The target is the YolD-like protein from Streptococcus.

Target sequence: MLIFSTDLAPVEKLHLLSQLYISQLKGCFVVKEKKQKTTIIGVVRELSPQTLSIRTNEEYRLIEVADILEIRLWEEGIYD

Starting binder sequence: SRALLGHTADSEYNPPEQEATQERIRRANAELLRSRSAELRRLYQEFLDGVAADFGAIFEEALRTGDEAELRRRQAARLKRFADELDAIIAANQ

Modelled complex:
Amino acid sequence: MLIFSTDLAPVEKLHLLSQLYISQLKGCFVVKEKKQKTTIIGVVRELSPQTLSIRTNEEYRLIEVADILEIRLWEEGIYD
Amino acid sequence: SRALLGHTADSEYNPPEQEATQERIRRANAELLRSRSAELRRLYQEFLDGVAADFGAIFEEALRTGDEAELRRRQAARLKRFADELDAIIAANQ
Repeated sequence: MLIFSTDLAPVEKLHLLSQLYISQLKGCFVVKEKKQKTTIIGVVRELSPQTLSIRTNEEYRLIEVADILEIRLWEEGIYD
Repeated sequence: SRALLGHTADSEYNPPEQEATQERIRRANAELLRSRSAELRRLYQEFLDGVAADFGAIFEEALRTGDEAELRRRQAARLKRFADELDAIIAANQ
């Protein structure tokens, strides 16, 4: 069972982010940083309409919701 | 590298009570996935759909009032309710 979306409308982003925040399921996020894309894998720990924080294996990342390009559920076998 | 602006270790960013509730949810997720019950997965999805609607209302009110403390309080309450919902499902299926 995967939650994923590409080409997100703003309302759909907050919808999926809220679900990932509340469920504490690990997500895979493609984020725009200036001229390149970065993939972040982690759990949403804080969420507002404009920003979120994601806990990865080693750090917290503070990200603007507007910069998120893709949201996917991290596949089951990757949890290990 | 800019991930850490105004950020430090977990304890400053995530109150211990919220962290404990999130831990409950992560444990419940593992149980539900292990069960492989289609019925429990369906219920789980229904609960998640309810979260989207609830958070939409919470965000809309927060944007209208600008009250960040209320936003955080309602999010925390909703998180606890979700943890309770999951615990109830698991208990009913043991």

All structures and outcomes described here are computational predictions rather than laboratory measurements.

## Trial 1: F47P

The model suggests that F47P hinders recognition of the target. Neither side chain makes a lasting target contact from this site in binder helix 2, yet the binder shifts and its A52 leaves target H15. Proline cannot donate a helical backbone hydrogen bond, so it probably distorts the helix. The starting design remains the reference.

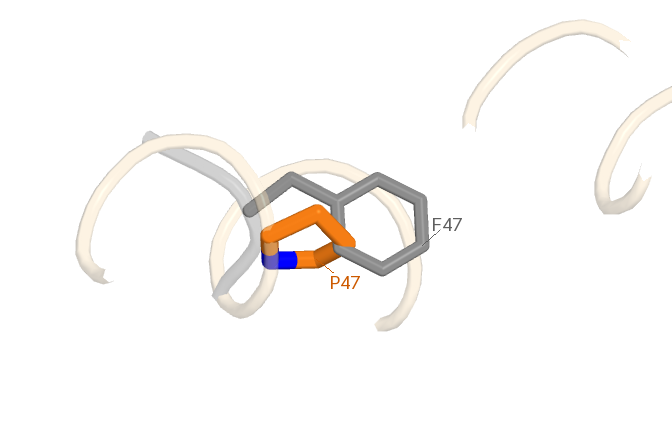
F47P is shown with no target residue near enough to draw; in the close-ups, old side chains are gray, new ones orange and target residues blue. In every panel, a dashed line is a polar contact in that particular model; the description keeps to bonds found in a majority of the models.

## Trial 2: D10E and Y13L

For predicted binding, D10E with Y13L is essentially inconsequential. Both lie in a binder loop, where neither original residue holds a target contact. E10 makes none either, and L13 only grazes target E46. The pair is not kept.

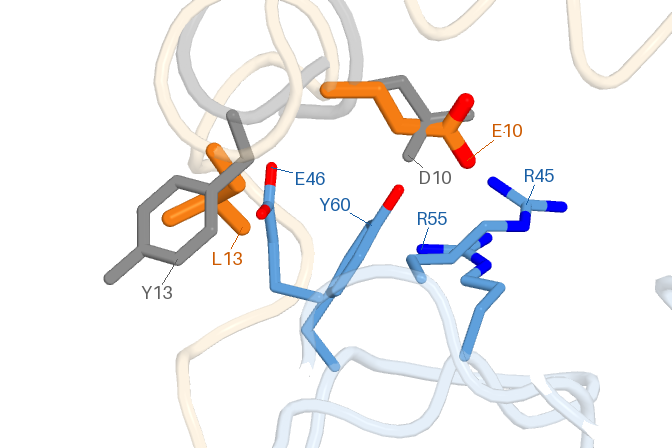
D10E and Y13L are shown with target R45, E46, R55 and Y60.

## Trial 3: N29Y and F82V

Modelled engagement of the target wanes with N29Y and F82V. In binder helix 1, N29 hydrogen-bonds to the backbone of target S23 and rests against target L25. Tyrosine keeps the L25 contact and reaches target M1, but loses the bond. In helix 3, valine still meets target I22, though with less surface to offer than phenylalanine. The binder shifts, and either substitution could be responsible.

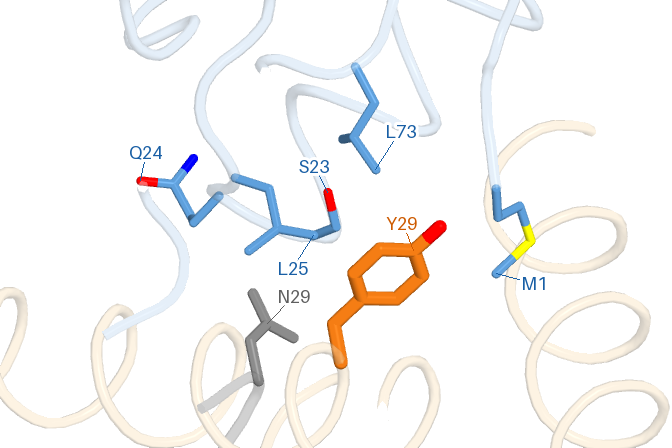
N29Y is shown with target M1, S23, Q24, L25 and L73.

## Trial 4: L33R and R72W

Once L33R and R72W are introduced, the binder is predicted to bind more weakly. Position 33 in helix 1 merely trades a glancing contact with target E76 for one with L25. In helix 3, where R72 has no stable contact, tryptophan lies against target E46, L47 and S48. The binder moves and its A52 loses target H15, so the added bulk may displace the interface more than it extends it.

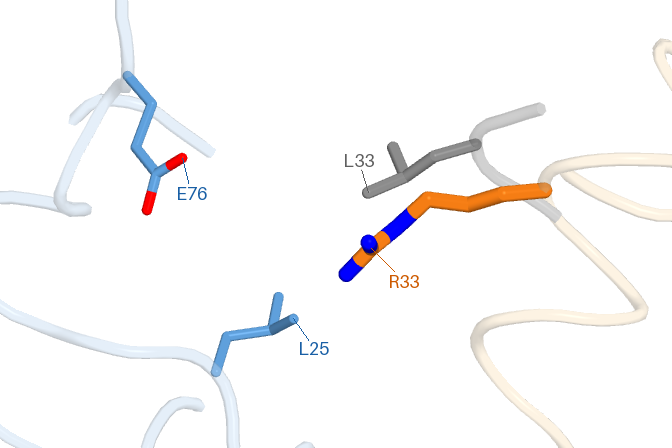
L33R is shown with target L25 and E76.

## Trial 5: Y13F, N14Q and Y44P

The model suggests that Y13F, N14Q and Y44P together severely hinder recognition. In the reference, binder loop residues Y13 and N14 offer only a light touch from N14 on target R45, while Y44 in helix 2 brushes target S23 and L25. The variant cannot be placed reliably, so its contacts are unknown. A helix disrupted by proline is a plausible cause, though Y44P is not tested alone.

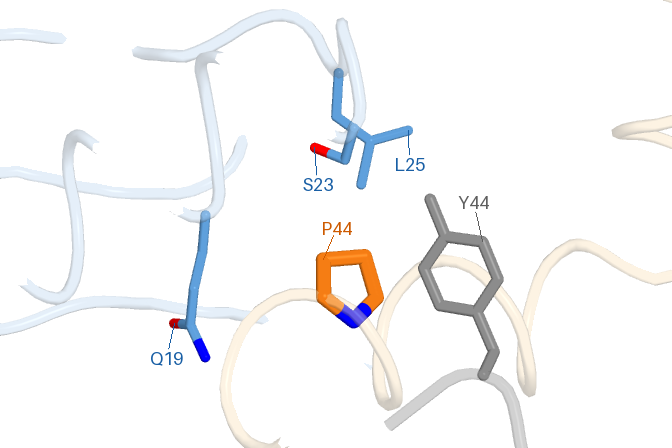
Y44P is shown with target Q19, S23 and L25, with the variant superimposed on the earlier design's pose.

## Trial 6: Q75M

For predicted binding, Q75M is beneficial. Glutamine in binder helix 3 hydrogen-bonds to the backbone of target L47, whereas methionine nestles against target Y21 and L47. Nearby, binder L79 also reaches Y21, and binder Q18 and Q22 gain bonds to the backbone of target R45. A flexible nonpolar chain apparently suits this hydrophobic patch well enough to outweigh the lost bond and a few lost contacts elsewhere. This variant becomes the reference.

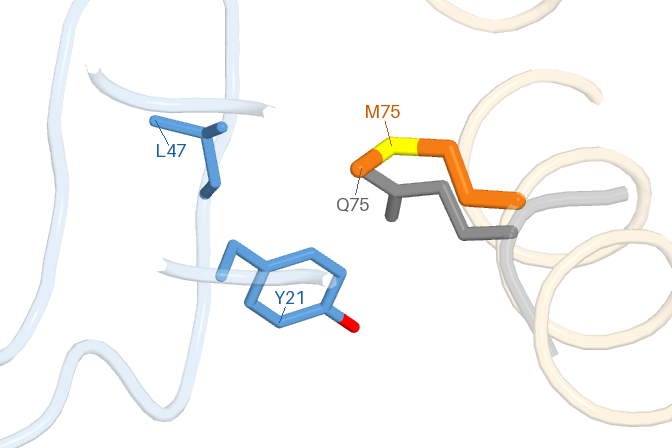
Q75M is shown with target Y21 and L47.

## Trial 7: L71F

Modelled engagement falls sharply with L71F. Leucine in binder helix 3 only skims target S48 and P49, and phenylalanine presses against both. However, binder M75 loses target L47 and binder L79 loses target Y21. The ring may wedge the helix away from the patch it has just gained, and the substitution is dropped.

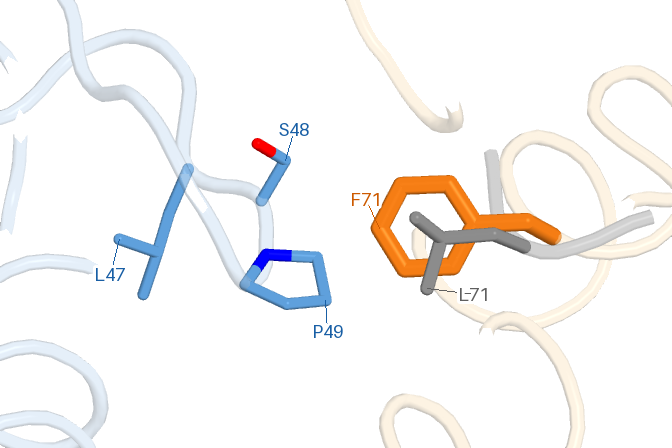
L71F is shown with target L47, S48 and P49.

## Trial 8: A57V and F59M

With A57V and F59M in helix 2, the binder is expected to bind much more weakly. Position 57 has no lasting target contact before or after. F59 covers target L14, L47 and P49, while methionine gives up L14 and adds S48. The binder shifts, and its E19 loses a salt bridge to target R45. The cost could come from that rearrangement or from valine's poorer fit in helices; the trial does not separate the substitutions.

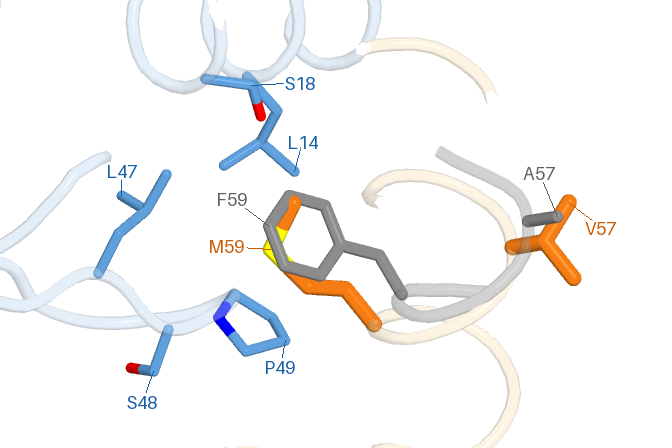
F59M and A57V are shown with target L14, S18, L47, S48 and P49.

## Trial 9: N29S and A62L

The model suggests that N29S with A62L leaves recognition about the same. Serine replaces the hydrogen bond to the backbone of target S23 with a contact on target L25. In binder helix 2, leucine reaches target P49, which alanine does not. As the binder shifts, its Q18 and Q22 lose their bonds to the backbone of target R45, so gains and losses may cancel. The reference stands.

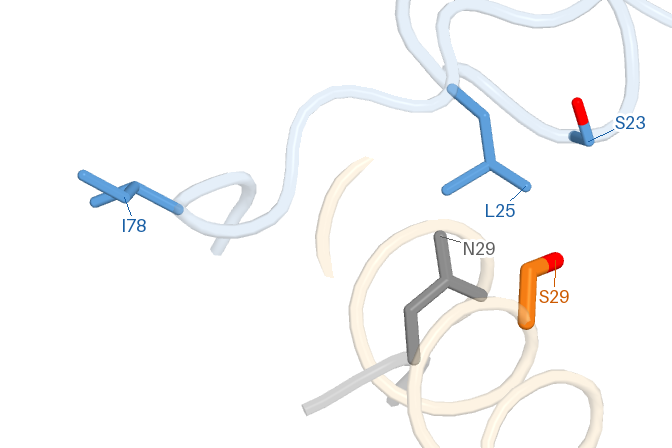
N29S is shown with target S23, L25 and I78.

## Trial 10: N29S and A30L

For predicted binding, N29S with A30L is favorable. Serine gives up asparagine's bond and only brushes target S23, but leucine covers target L25, which A30 does not reach. In the shifted complex, binder L33 meets target I78 and binder R34 bonds to its backbone. Since N29S brings no net gain alongside A62L, the new nonpolar contact at position 30 is the likelier contributor, although it is not isolated. Both substitutions enter the reference.

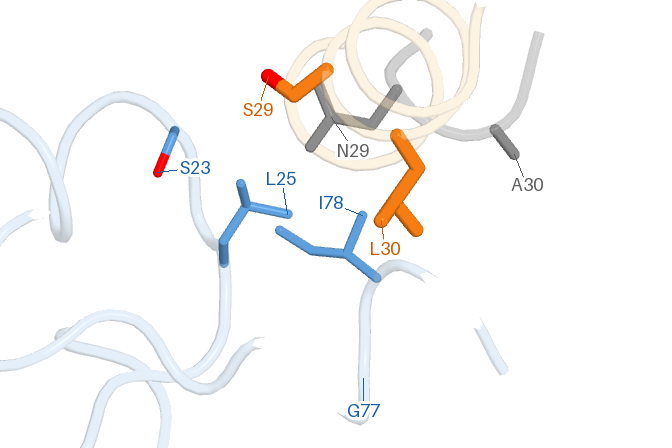
N29S and A30L are shown with target S23, L25, G77 and I78.

## Trial 11: L30F and F59W

Modelled engagement drops steeply with L30F and F59W. Binder position 30 leaves target L25 for G77, and tryptophan at 59 retains target L14 and L47 but loses P49. Binder L33 also parts from target I78. One or both larger rings probably fit these nonpolar sites poorly, and neither is kept.

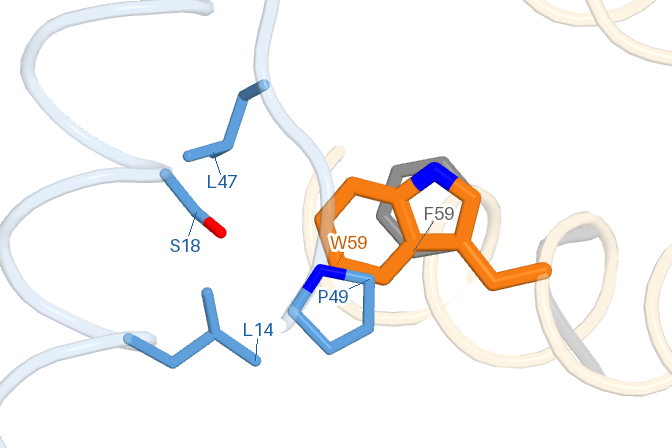
F59W is shown with target L14, S18, L47 and P49, with the old binder superimposed on the new pose.

## Trial 12: L33W and F82L

Once L33W and F82L are introduced, predicted binding weakens. Tryptophan keeps leucine's contact with target I78 and adds target L2 and L73. L82 still touches target I22, but binder L79 no longer does. As with F82V, a smaller residue at 82 accompanies a setback, hinting that the ring helps enclose I22, though both trials carry a second substitution.

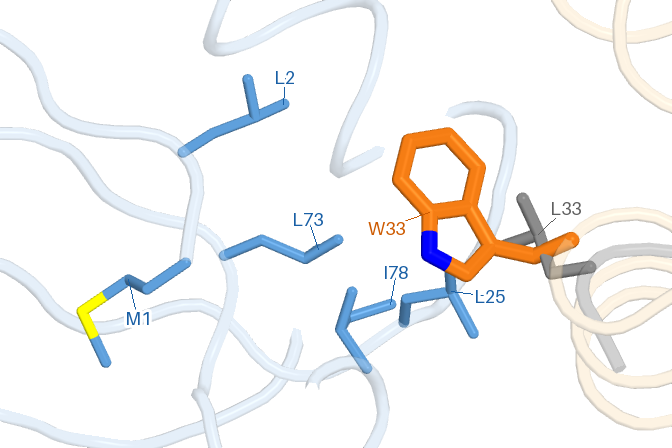
L33W is shown with target M1, L2, L25, L73 and I78.

## Trial 13: D10G, A52V and F59M

The model suggests that D10G, A52V and F59M together enhance recognition. In helix 2, A52 touches target H15, whereas valine sits against target S18, Q19 and I22. Methionine at 59 keeps only target P49, and loop position 10 goes from no contact to grazing target Y60. The binder resettles, with its N14 bonding to Y60 and its E23 forming a salt bridge with target R45.

Fuller packing by valine is a reasonable explanation, but it is not isolated. F59M also appears in the large loss of trial 8, so methionine's value may depend on its surroundings. All three substitutions are carried forward.

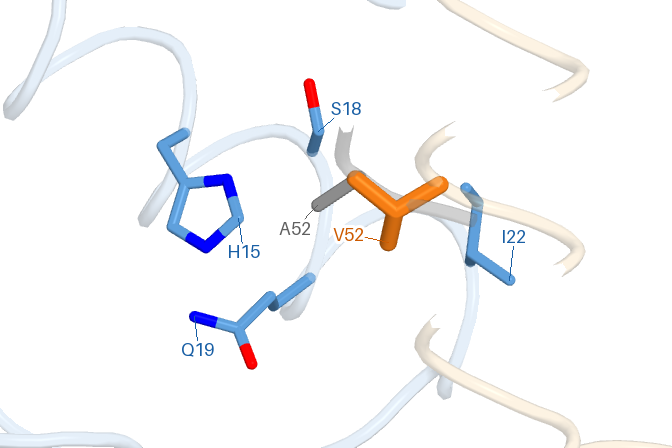
A52V is shown with target H15, S18, Q19 and I22.

## Trial 14: L33I, R34H and M59R

For predicted binding, L33I, R34H and M59R are very harmful. Binder position 33 moves from target I78 to L25. Histidine loses both of R34's contacts, a bond to the backbone of target E76 and packing against G77. Arginine at 59 leaves target P49 and scarcely reaches L47, putting a charge by a nonpolar patch. The binder shifts and its E23 loses the salt bridge to target R45. Any of these changes could contribute.

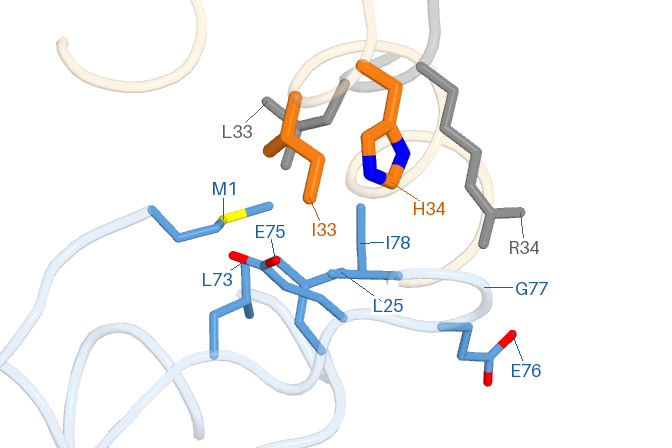
L33I and R34H are shown with target M1, L25, L73, E75, E76, G77 and I78.

## Trial 15: T8N and A9E

Modelled engagement persists about unchanged with T8N and A9E. Neither original binder loop residue holds a target contact, and afterwards only N8 brushes target Y60. Binder R34 gains a salt bridge with target E75 without evident benefit. The reference is retained.

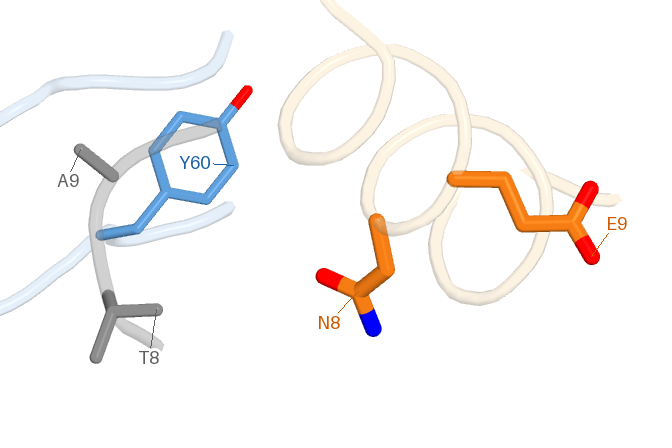
T8N and A9E are shown with target Y60, with the old binder superimposed on the new pose.

## Trial 16: S29F

With S29F, the binder is expected to bind far more weakly. In the reference, serine bonds to the backbone of target S23 and touches target L25. Phenylalanine keeps only L25, the binder shifts, and its E23 loses the salt bridge to target R45. Since N29Y also accompanies a loss, this site probably has too little room for a ring.

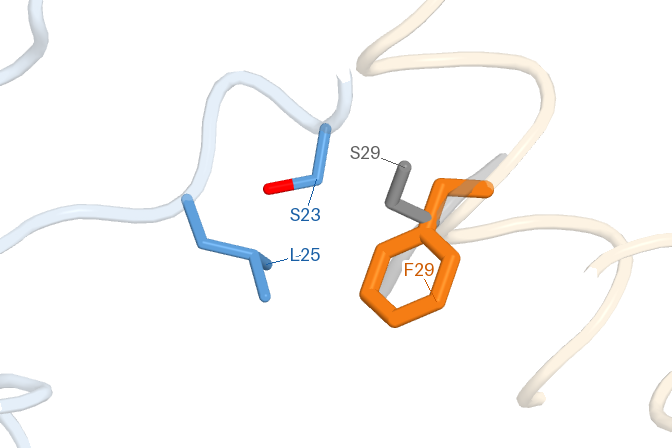
S29F is shown with target S23 and L25.

## What the predictions favor

The best design is that of trial 13, which carries D10G, N29S, A30L, A52V, F59M and Q75M. It is predicted to bind far better than the start, with a confidently modelled interface.

Final binder sequence: SRALLGHTAGSEYNPPEQEATQERIRRASLELLRSRSAELRRLYQEFLDGVVADFGAIMEEALRTGDEAELRRRMAARLKRFADELDAIIAANQ

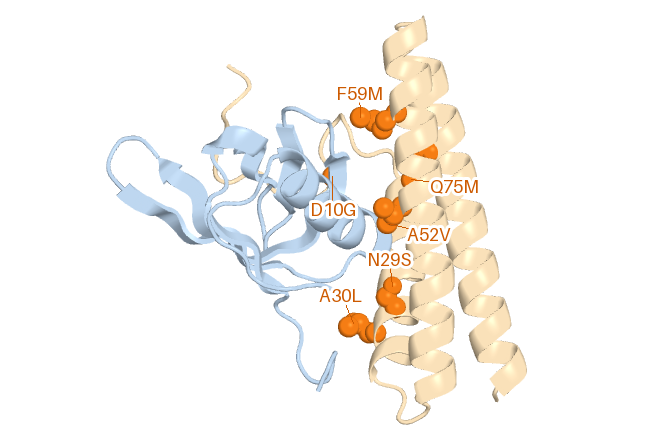
The final complex is shown with the target pale blue, the binder pale orange and side chains that differ from the start as orange spheres.

The predictions favor a nonpolar enclosure around target I22, built from binder L48, V51, V52, F55, L79 and F82. Binder F55 also covers target Y21 and L47, and M59 meets target P49. Methionine at binder position 75 is the one gain traced to a single substitution, although it holds no steady contact in the final complex.

On helix 1, the models prefer a small polar residue at 29, able to bond to the backbone of target S23, and leucines at 30 and 33 for target L25 and I78. Polar partners complete the interface: binder Q22 and E23 for target R45, N14 for target Y60, Q18 for target E46, R26 for target Q24 and E75, and R34 for the backbone of target E76.

The clearest things to avoid are phenylalanine at binder positions 29 and 71 and proline within helix 2. Combined substitutions also caution against a ring at 30, tryptophan or arginine at 59, replacing L33 or R34, and shrinking F82. Added bulk is repeatedly disfavored when it comes at the expense of neighboring contacts.